Q: The target is an alpha/beta hydrolase fold-3 domain-containing protein from Paracoccaceae: MRPSQGRRTKLHQFLGHDPVAQAIVGPKLLAGDSAGANLAASVSATRDDIIGQMLIYGSFGRDHTLPSYARHAFAPMLTLADMEFYGAMRFDGGMPARDVTAVPLDAEAFGDLPPTVLFSAEADPLASDSVEYAARLAEAGVPVELTEEPGMVHGYLRARHMSKGARASFARMIKALEGLAAQDGDQ

The starting binder is a nanobody: EVQLQASGGGLVQAGGSLRLSCAASGRTSSVIISAWFRQAPGKEREFVTAIGRFTGSTSYTDSVKGRFTISRDNAKNTVYLEMNSLKPEDTAVYYCATSRKPSGRLVRPESYYDYWGQGTQVTVSS

In silico complex, binder last:
């Protein structure tokens, strides 16, 4: 088990060995959990060949006054203090003023982002980031579905033996990837 | 704008089955959550079931669990409600509704839904 990796979908396999086929950019889906969700959202903001993204209990913003940060400041797997510590380490003393490659919610416009599925864990300081990111996408007309997983903590997919709730959530994630992949024929 | 056309209602004997359809047209890419509501004579309209577009997650009101199944055909932009073991208490006008809003939970009040079909009558006789 690779603890820092989530369910990221690599679409590089759609690029064939045929030089003509390689000139035609194939569709790509991105998926990630926790820090991987942050990365997936950042990559989606910098590319035009991502047709969908699935982002699981990710961090997307810099506003730690959002409700879940206070409500779950002392959550079992990830605390507000942990988030502040990791931010300090990542950004060498502070968040940059604007950087969509590190803070997806810093984007000036959301309309070109791909259809998005978000999963949040209820007992997680990051839960409100998913709500805010979903709101910004929806306001821009981007298809977005948010699922708030009741009773789950940050990182619930990485348990060595997933609970029944985590397994049900994982099944929904598989369906979501299928749904994102199939949308090419919808419109 | 999304237009919704509900169909498939009718008269059926208790214990029977019906399948309702709700076909969406227009800006169907904006449909994220689809739901069925029903309104029995003299009662307020109530939530029956909903389904998420990408996850396929479903929720059902308690009185229909195990008897009703919601499904979605993405290619046809159509949501179905398979109703089995029908009871006289299921008699109502059934409405489909859709929302473009993101949802943390599937069970939502009527104000959450942006577009509504005209409804289709289901009558279950004793």
């Amino acid at each position: 088990m690779r603890p820092s990796q989530g369910r990221r979908t690599k679409l590089h396999q759609f690029l064939g060995h045929d030089p003509v086929a390689q000139a035609i950019v194939g569709p790509k889906l991105l998926a990630g959990d926790s820090a991987g969700a942050n990365l997936a959202a950042s990559v989606s903001a910098t590319r035009d060949d991502i047709i969908g993204q699935m982002l699981i209990y990710g961090s997307f913003g810099r506003d730690h006054t959002l409700p879940s940060y206070a409500r779950h400041a002392f959550a079992p797997m990830l605390t507000l203090a942990d988030m502040e510590f990791y931010g300090a380490m990542r950004f060498d003393g502070g968040m940059p003023a604007r950087d969509v490659t590190a803070v997806p919610l810093d984007a000036e416009a959301f309309g070109d982002l791909p259809p998005t599925v978000l999963f949040s864990a209820e007992a997680d300081p990051l839960a409100s980031d998913s709500v805010e990111y979903a709101a910004r996408l929806a306001e821009a007309g981007v298809p977005v579905e948010l699922t708030e997983e009741p009773g789950m903590v940050h990182g619930y997919l990485r348990a060595r033996h997933m609970s029944k709730g985590a397994r049900a959530s994982f099944a929904r994630m598989i369906k979501a990837l299928e749904g994102l992949a199939a949308q090419d024929g919808d419109q | 704008e999304v237009q919704l056309q509900a169909s498939g209602g009718g008269l059926v004997q208790a214990g029977g089955s019906l399948r309702l359809s709700c076909a969406a047209s227009g800006r169907t890419s904006s449909v994220i959550i689809s739901a069925w509501f029903r309104q029995a004579p003299g009662k307020e309209r109530e939530f029956v079931t909903a389904i998420g577009r990408f996850t396929g997650s479903t929720s059902y009101t308690d009185s229909v669990k195990g008897r009703f199944t919601i499904s979605r055909d993405n290619a046809k932009n159509t949501v179905y409600l398979e109703m089995n073991s029908l009871k006289p208490e299921d008699t109502a006008v059934y409405y489909c509704a859709t929302s473009r809003k993101p949802s943390g939970r599937l069970v939502r009040p009527e104000s959450y839904y942006d577009y509504w079909g005209q409804g289709t009558q289901v009558t279950v006789s004793s």

Where do they meet?

A: Along the target's strand from Val144 to Glu148, the loop before it and neighbouring helices. All three binder CDRs take part. The structures and outcomes here are computer predictions, based on how a model scores the interface, not measurements. Numbering is sequential along each chain, rather than by an antibody scheme. Residues mentioned below 110 are the binder's, and higher ones the target's.

Q: The starting design is the reference. What does Ile32→Val/Arg53→Ile/Gly104→Arg do? In CDR1, Ile32 rests against Pro143, Val144 and Glu145. Arg53 in CDR2 hydrogen-bonds to Glu145 through its backbone, and Gly104 in CDR3 pairs backbones with Glu148.

A: It is predicted to bind far worse. No reliable pose emerges, and the three edits cannot be told apart.

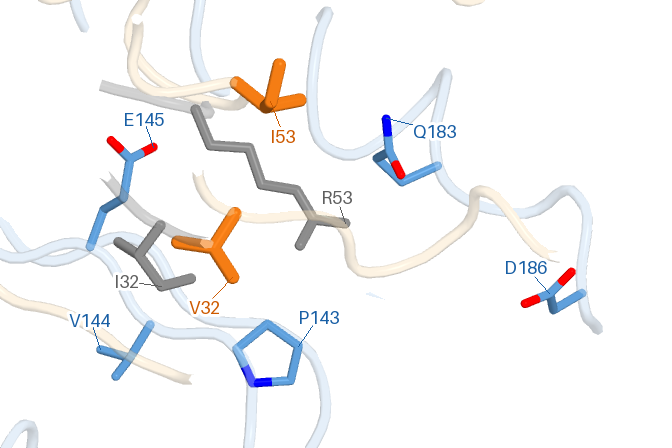
Ile32→Val and Arg53→Ile near Pro143, Val144 and Glu145, with old side chains gray, new ones orange and target residues blue. Throughout, dashed lines are the polar contacts of just the one model drawn; the text goes by what most predictions agree on, which may be fewer bonds.

Q: And Ile32→Val/Gly104→Asp, at two of those positions?

A: That scores below the reference. Val32 keeps isoleucine's contacts, while Asp104 presses against Leu146 and Glu148, and Pro102 loses Ala134. Repulsion between Asp104 and Glu148 is a likely cost.

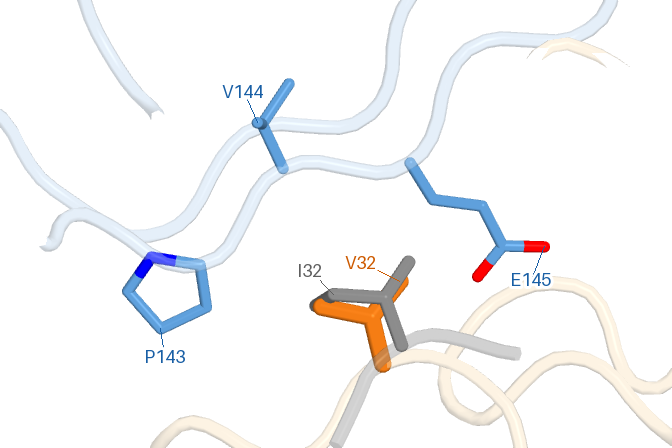
Ile32→Val beside Pro143, Val144 and Glu145.

Q: What about Ile32→Tyr/Phe54→Met/Gly104→Lys? Phe54, in CDR2, lies against Val117, Pro143, Glu145, Gly179 and Leu180, and its backbone bonds to Glu145.

A: Predicted binding is greatly reduced, with no dependable placement. Losing the ring from that mostly nonpolar patch could matter, as could the added bulk at 32 or 104.

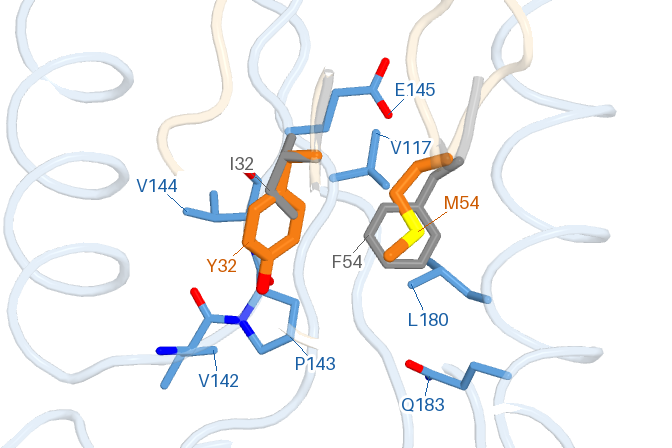
Phe54→Met and Ile32→Tyr, laid onto the reference pose near Val117, Pro143 and Leu180.

Q: Gly52 in CDR2 only grazes Glu145, where Arg53 makes its backbone bond. How does Gly52→Tyr/Arg53→Phe fare?

A: It is far inferior by the score, and the model cannot dock it convincingly. Two adjacent rings may crowd the approach to the strand.

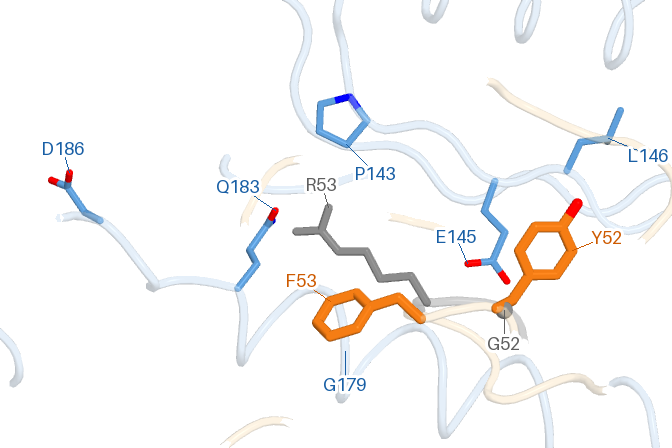
Gly52→Tyr and Arg53→Phe near Pro143, Glu145 and Leu146.

Q: Next is Ser29→Arg/Ile32→Val/Gly56→Gln. Ser29 in CDR1 brushes Pro143 and Gln187, Ile32 covers Pro143 to Glu145, and Gly56 in CDR2 has no lasting contact.

A: This is predicted to bind better and becomes the reference. Arg29 hydrogen-bonds to the Gly141 backbone and lies along Pro143. Val32 holds Pro143 and Val144, and Gln56 just reaches Lys175. Arginine's reach plausibly anchors the loop, though no edit is isolated.

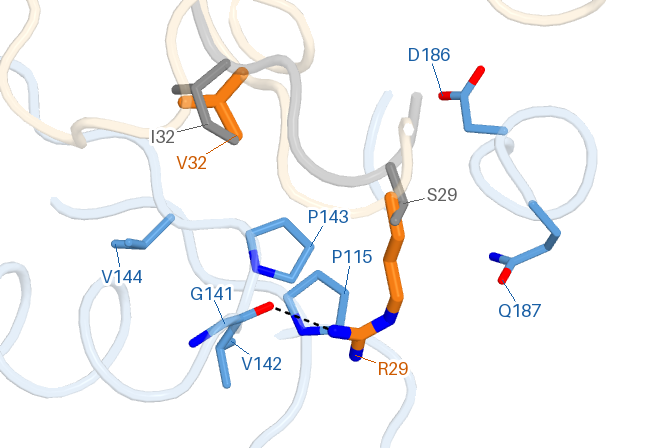
Ser29→Arg and Ile32→Val near Gly141, Pro143 and Val144.

Q: How about Gly52→Arg/Arg100→Ser/Gly104→Asp? Gly52 skims Glu145, Arg100 in CDR3 skims Ala138, and Gly104 now pairs backbones with Leu146.

A: Predicted binding is reduced. Arg52 meets Glu145 and bonds to the Leu146 backbone, while Ser100 remains marginal. Asp104 sits near Glu148, and binder Arg105 loses its salt bridge to that glutamate, suggesting a charge conflict.

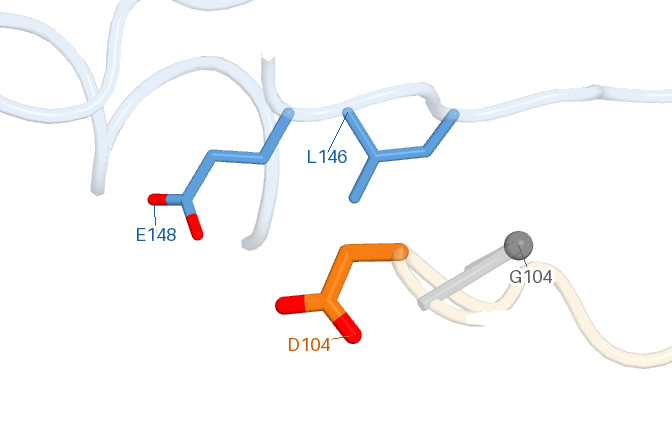
Gly104→Asp beside Leu146 and Glu148.

Q: And Gly52→Arg/Gly104→Asp, changing the same glycines but leaving Arg100?

A: It also scores below the reference. Arg52 makes the same contacts, Asp104 again faces Glu148, and the salt bridge again disappears. The drop therefore does not require Ser100.

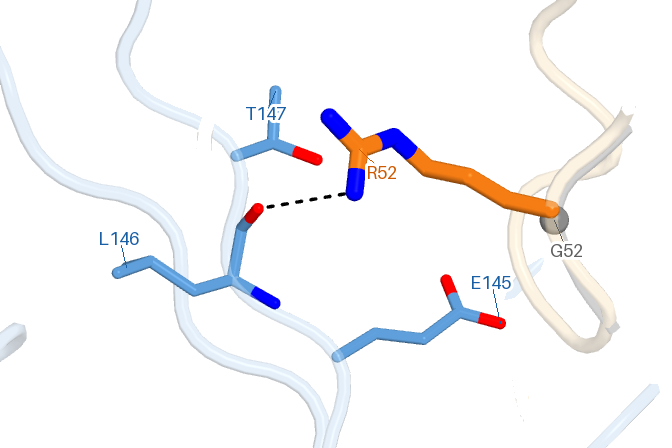
Gly52→Arg beside Glu145, Leu146 and Thr147.

Q: What of Gly52→Arg/Pro109→Asp? Pro109, in CDR3, has no regular contact with the target.

A: The pair is superior by the score and is carried forward. Arg52 lies against Glu145 and hydrogen-bonds to Thr147 and the Leu146 backbone, while Asp109 stays off the interface. A long, positive side chain probably suits this acidic strand, which points to Asp104 as the earlier liability. An indirect contribution from Asp109 remains possible.

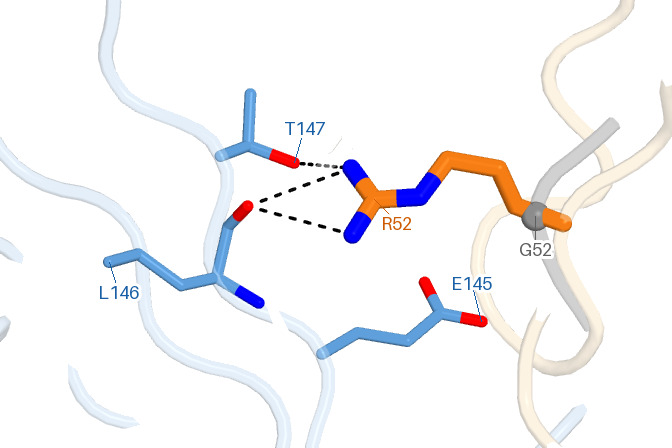
Gly52→Arg with Glu145, Leu146 and Thr147.

Q: What happens with Arg52→Asn alone, replacing the side chain that spans Glu145 to Thr147?

A: It scores far below the reference, without a trustworthy pose. Asparagine lacks arginine's reach and charge. Since glycine docks here too, asparagine may also fit poorly in its own right.

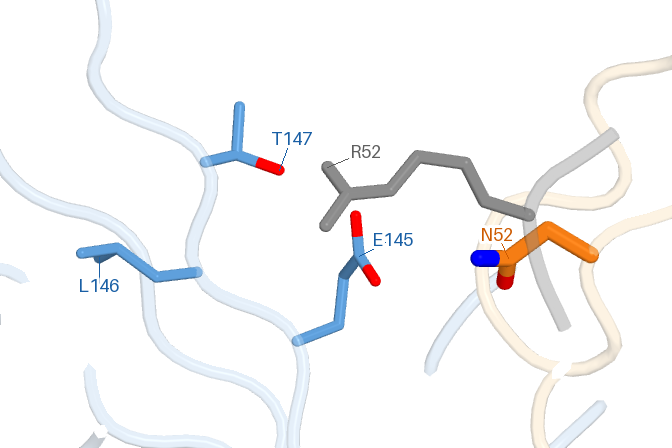
Arg52→Asn near Glu145, Leu146 and Thr147.

Q: Ile33 in CDR1 makes no persistent target contact. What does Ile33→Ser do?

A: Predicted binding is improved, making this the reference. Ser33 does not contact the target either. Gln56 gains a hydrogen bond to the Lys175 backbone, while Arg52 loses both of its own. The contacts do not readily explain the gain; the smaller residue may let the loops settle differently.

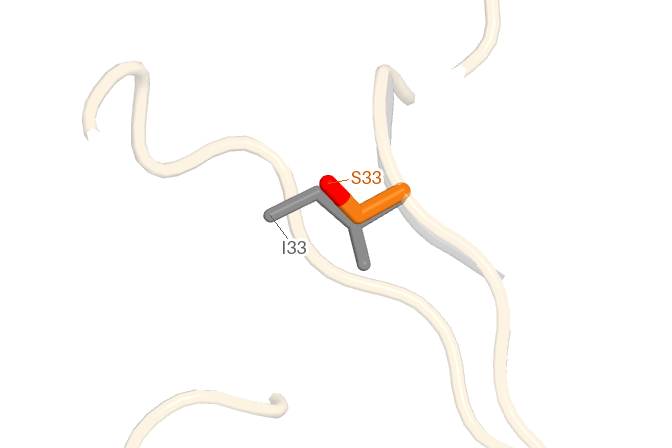
Ile33→Ser, with no target residue close enough to draw.

Q: And Phe54→Asn, at the ring lying among Val117, Pro143, Gly179 and Leu180?

A: That is predicted to bind much worse, and no convincing complex forms. This single edit shows that the position matters, probably because a small polar amide cannot cover the hydrophobic patch.

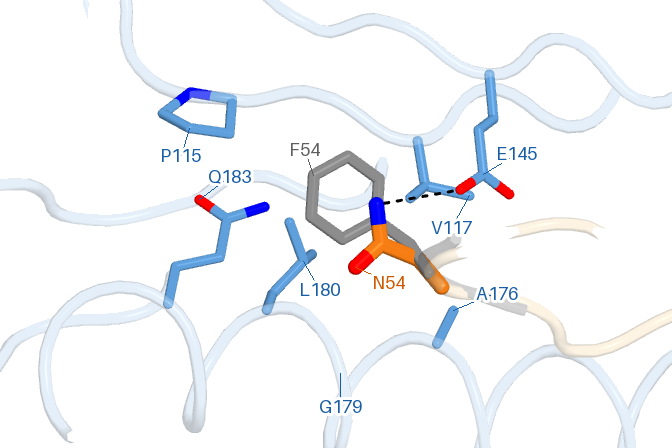
Phe54→Asn near Val117, Gly179 and Leu180.

Q: What about Arg53→Trp/Phe54→Leu? Both old residues bond to Glu145 through their backbones, and Phe54 covers that patch.

A: It is inferior by the score. Both backbone bonds survive. Leu54 touches Pro115, Val117 and Pro143 to Glu145, but not Gly179 or Leu180. Leucine seems only a partial substitute for the ring, although Trp53 may share the cost.

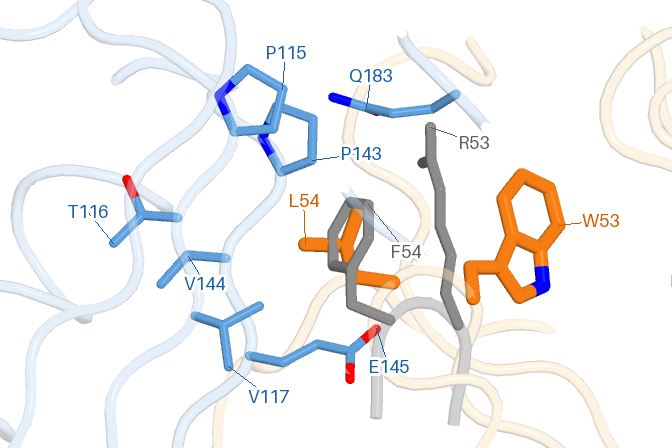
Phe54→Leu and Arg53→Trp near Pro115, Val117, Pro143 and Glu145.

Q: Take Val32→Glu/Arg100→Leu/Arg105→Lys. Val32 sits on Pro143 and Val144, Arg100 is at the fringe near Ala138, and Arg105 in CDR3 leans on Glu148.

A: The variant is predicted to bind worse. Glu32 trades nonpolar partners for the like-charged Glu145, Leu100 has no stable contact, and Lys105 merely brushes Leu146. Arg52 regains its hydrogen bonds, but those from Gln56, Pro102 and Ser103 vanish. Both the misplaced acid and a loosened CDR3 could contribute.

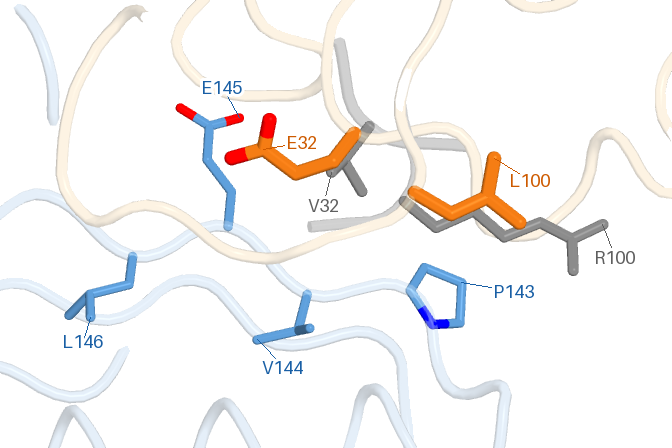
Val32→Glu and Arg100→Leu near Pro143 to Leu146.

Q: How does Ser30→Met/Arg52→Met/Arg53→Asn compare? Ser30 in CDR1 lightly meets Gly141 to Pro143, Arg52 rests on Glu145, and Arg53 bonds to it by the backbone.

A: Predicted binding is sharply reduced. Met30 contacts Gly141, and Met52 and Asn53 keep the Glu145 contacts. However, Arg29 lets go of Gly141 and Pro143, and Gln56 loses its Lys175 bond. Met30 may displace its neighbour, and removing two positive charges near Glu145 may add to the loss.

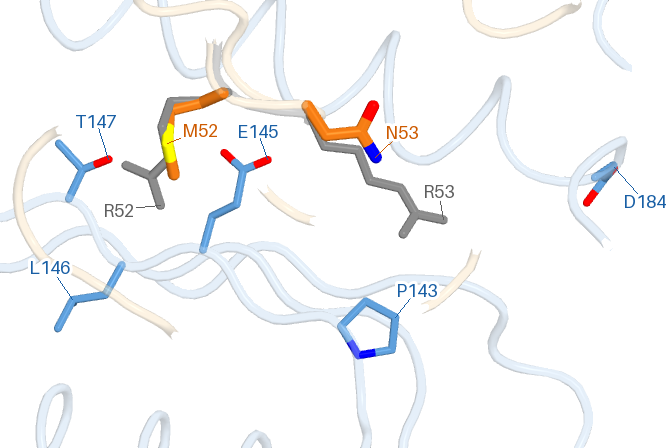
Arg53→Asn and Arg52→Met near Glu145, Leu146 and Thr147.

Q: And Arg52→Asp/Pro102→Ser? Arg52 adjoins Glu145, while Pro102 in CDR3 nestles against Ala134, Ala138 and Val144 and pairs backbones with Leu146.

A: It scores far below the reference, with no credible pose. Aspartate would face another acid, and serine would give up proline's rigidity and nonpolar surface. Either could be responsible.

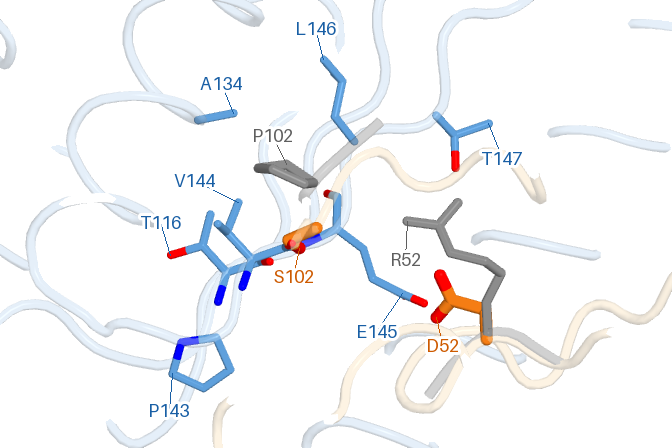
Pro102→Ser and Arg52→Asp, laid onto the reference pose near Ala134, Val144 and Glu145.

Q: What does Ser33→Val/Ser103→Pro do? Ser33 is off the interface, and Ser103 in CDR3 hydrogen-bonds to Glu148.

A: By the score it is greatly inferior. Val33 stays clear of the target, and Pro103 lies against Glu145 instead. Arg29 loses its contacts and Val32 loses Val144. Proline removes the hydroxyl and constrains the backbone, which may shift the whole binder.

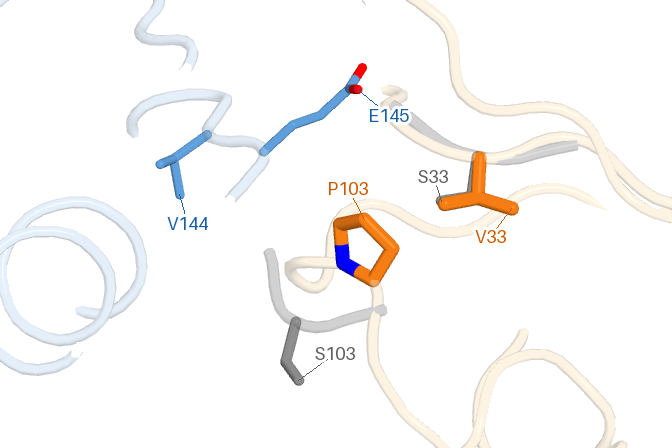
Ser103→Pro and Ser33→Val near Val144 and Glu145, with the old binder laid onto the new pose.

Q: What about Arg29→Ser/Ser30→Asn/Ser33→Val? Arg29 holds Gly141 and Pro143, Ser30 grazes that loop, and Ser33 has no partner.

A: This is predicted to bind worse. Ser29 only skims Pro143 and Asp186, Asn30 meets Pro143, and Val33 remains out of contact. Arg52 recovers its two hydrogen bonds, but they apparently cannot offset losing Arg29, Ser33 or both.

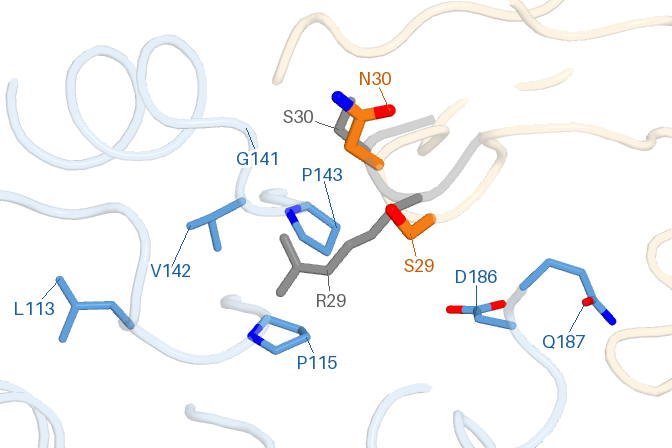
Arg29→Ser and Ser30→Asn near Gly141, Val142 and Pro143.

Q: And Ser30→Asn/Arg52→Gly, with Ser30 at the edge of that loop and Arg52 on Glu145?

A: It scores below the reference. Asn30 gains a hydrogen bond to the Gly141 backbone, but Gly52 hardly reaches Glu145. Losing arginine there is the likelier cause, though the edits are not separated.

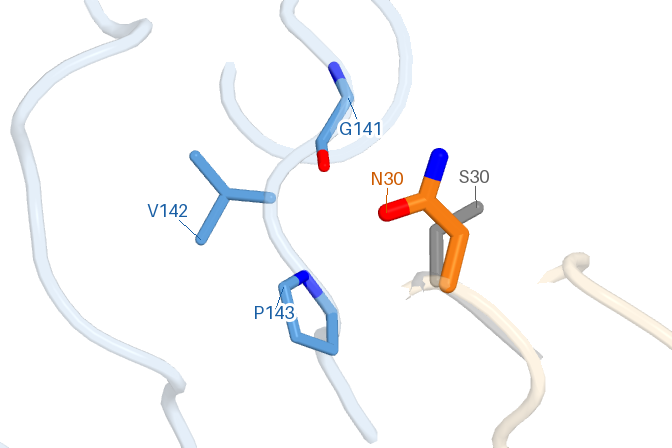
Ser30→Asn beside Gly141, Val142 and Pro143.

Q: Which design is best overall?

A: The reference carrying Ser29→Arg/Ile32→Val/Ile33→Ser/Gly52→Arg/Gly56→Gln/Pro109→Asp. It is predicted to bind far better than the start, with a confidently modelled interface: EVQLQASGGGLVQAGGSLRLSCAASGRTRSVVSSAWFRQAPGKEREFVTAIRRFTQSTSYTDSVKGRFTISRDNAKNTVYLEMNSLKPEDTAVYYCATSRKPSGRLVRDESYYDYWGQGTQVTVSS

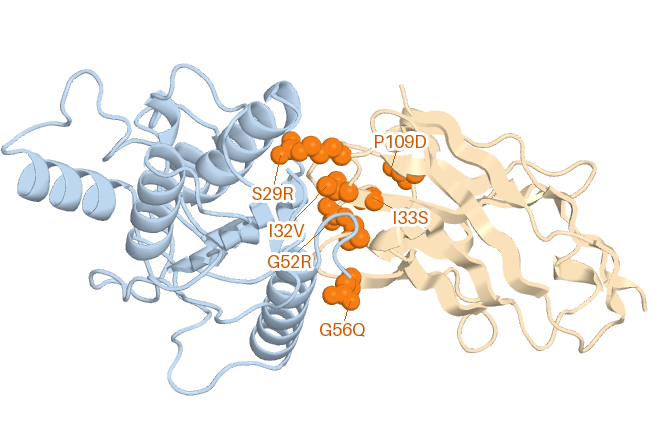
The whole final complex, with the target pale blue, the binder pale orange and side chains that differ from the start as orange spheres.

Q: What does this target want from a binder?

A: The predictions favor backbone hydrogen bonds along its strand, from binder positions 53 to 55 to Glu145 and from 102 and 104 to Leu146. Nonpolar packing surrounds these bonds: phenylalanine at 54 on the Val117 and Leu180 patch, valine at 32 on Pro143 and Val144, and proline at 102 by Ala134 and Ala138.

The acidic strand appears to suit arginine at 52 near Glu145, with Ser103 and Arg105 at Glu148. At the edges, Arg29 and Gln56 reach the target's backbone. Away from the interface, serine is preferred to isoleucine at 33.

The predictions most clearly disfavor asparagine at 52 or 54. Evidence from combined edits also argues against acids at 32, 52 or 104, proline at 103, and any replacement of Gly104 tried here. Extra hydrogen bonds alone are no guarantee, since several variants gain them and still score below the reference.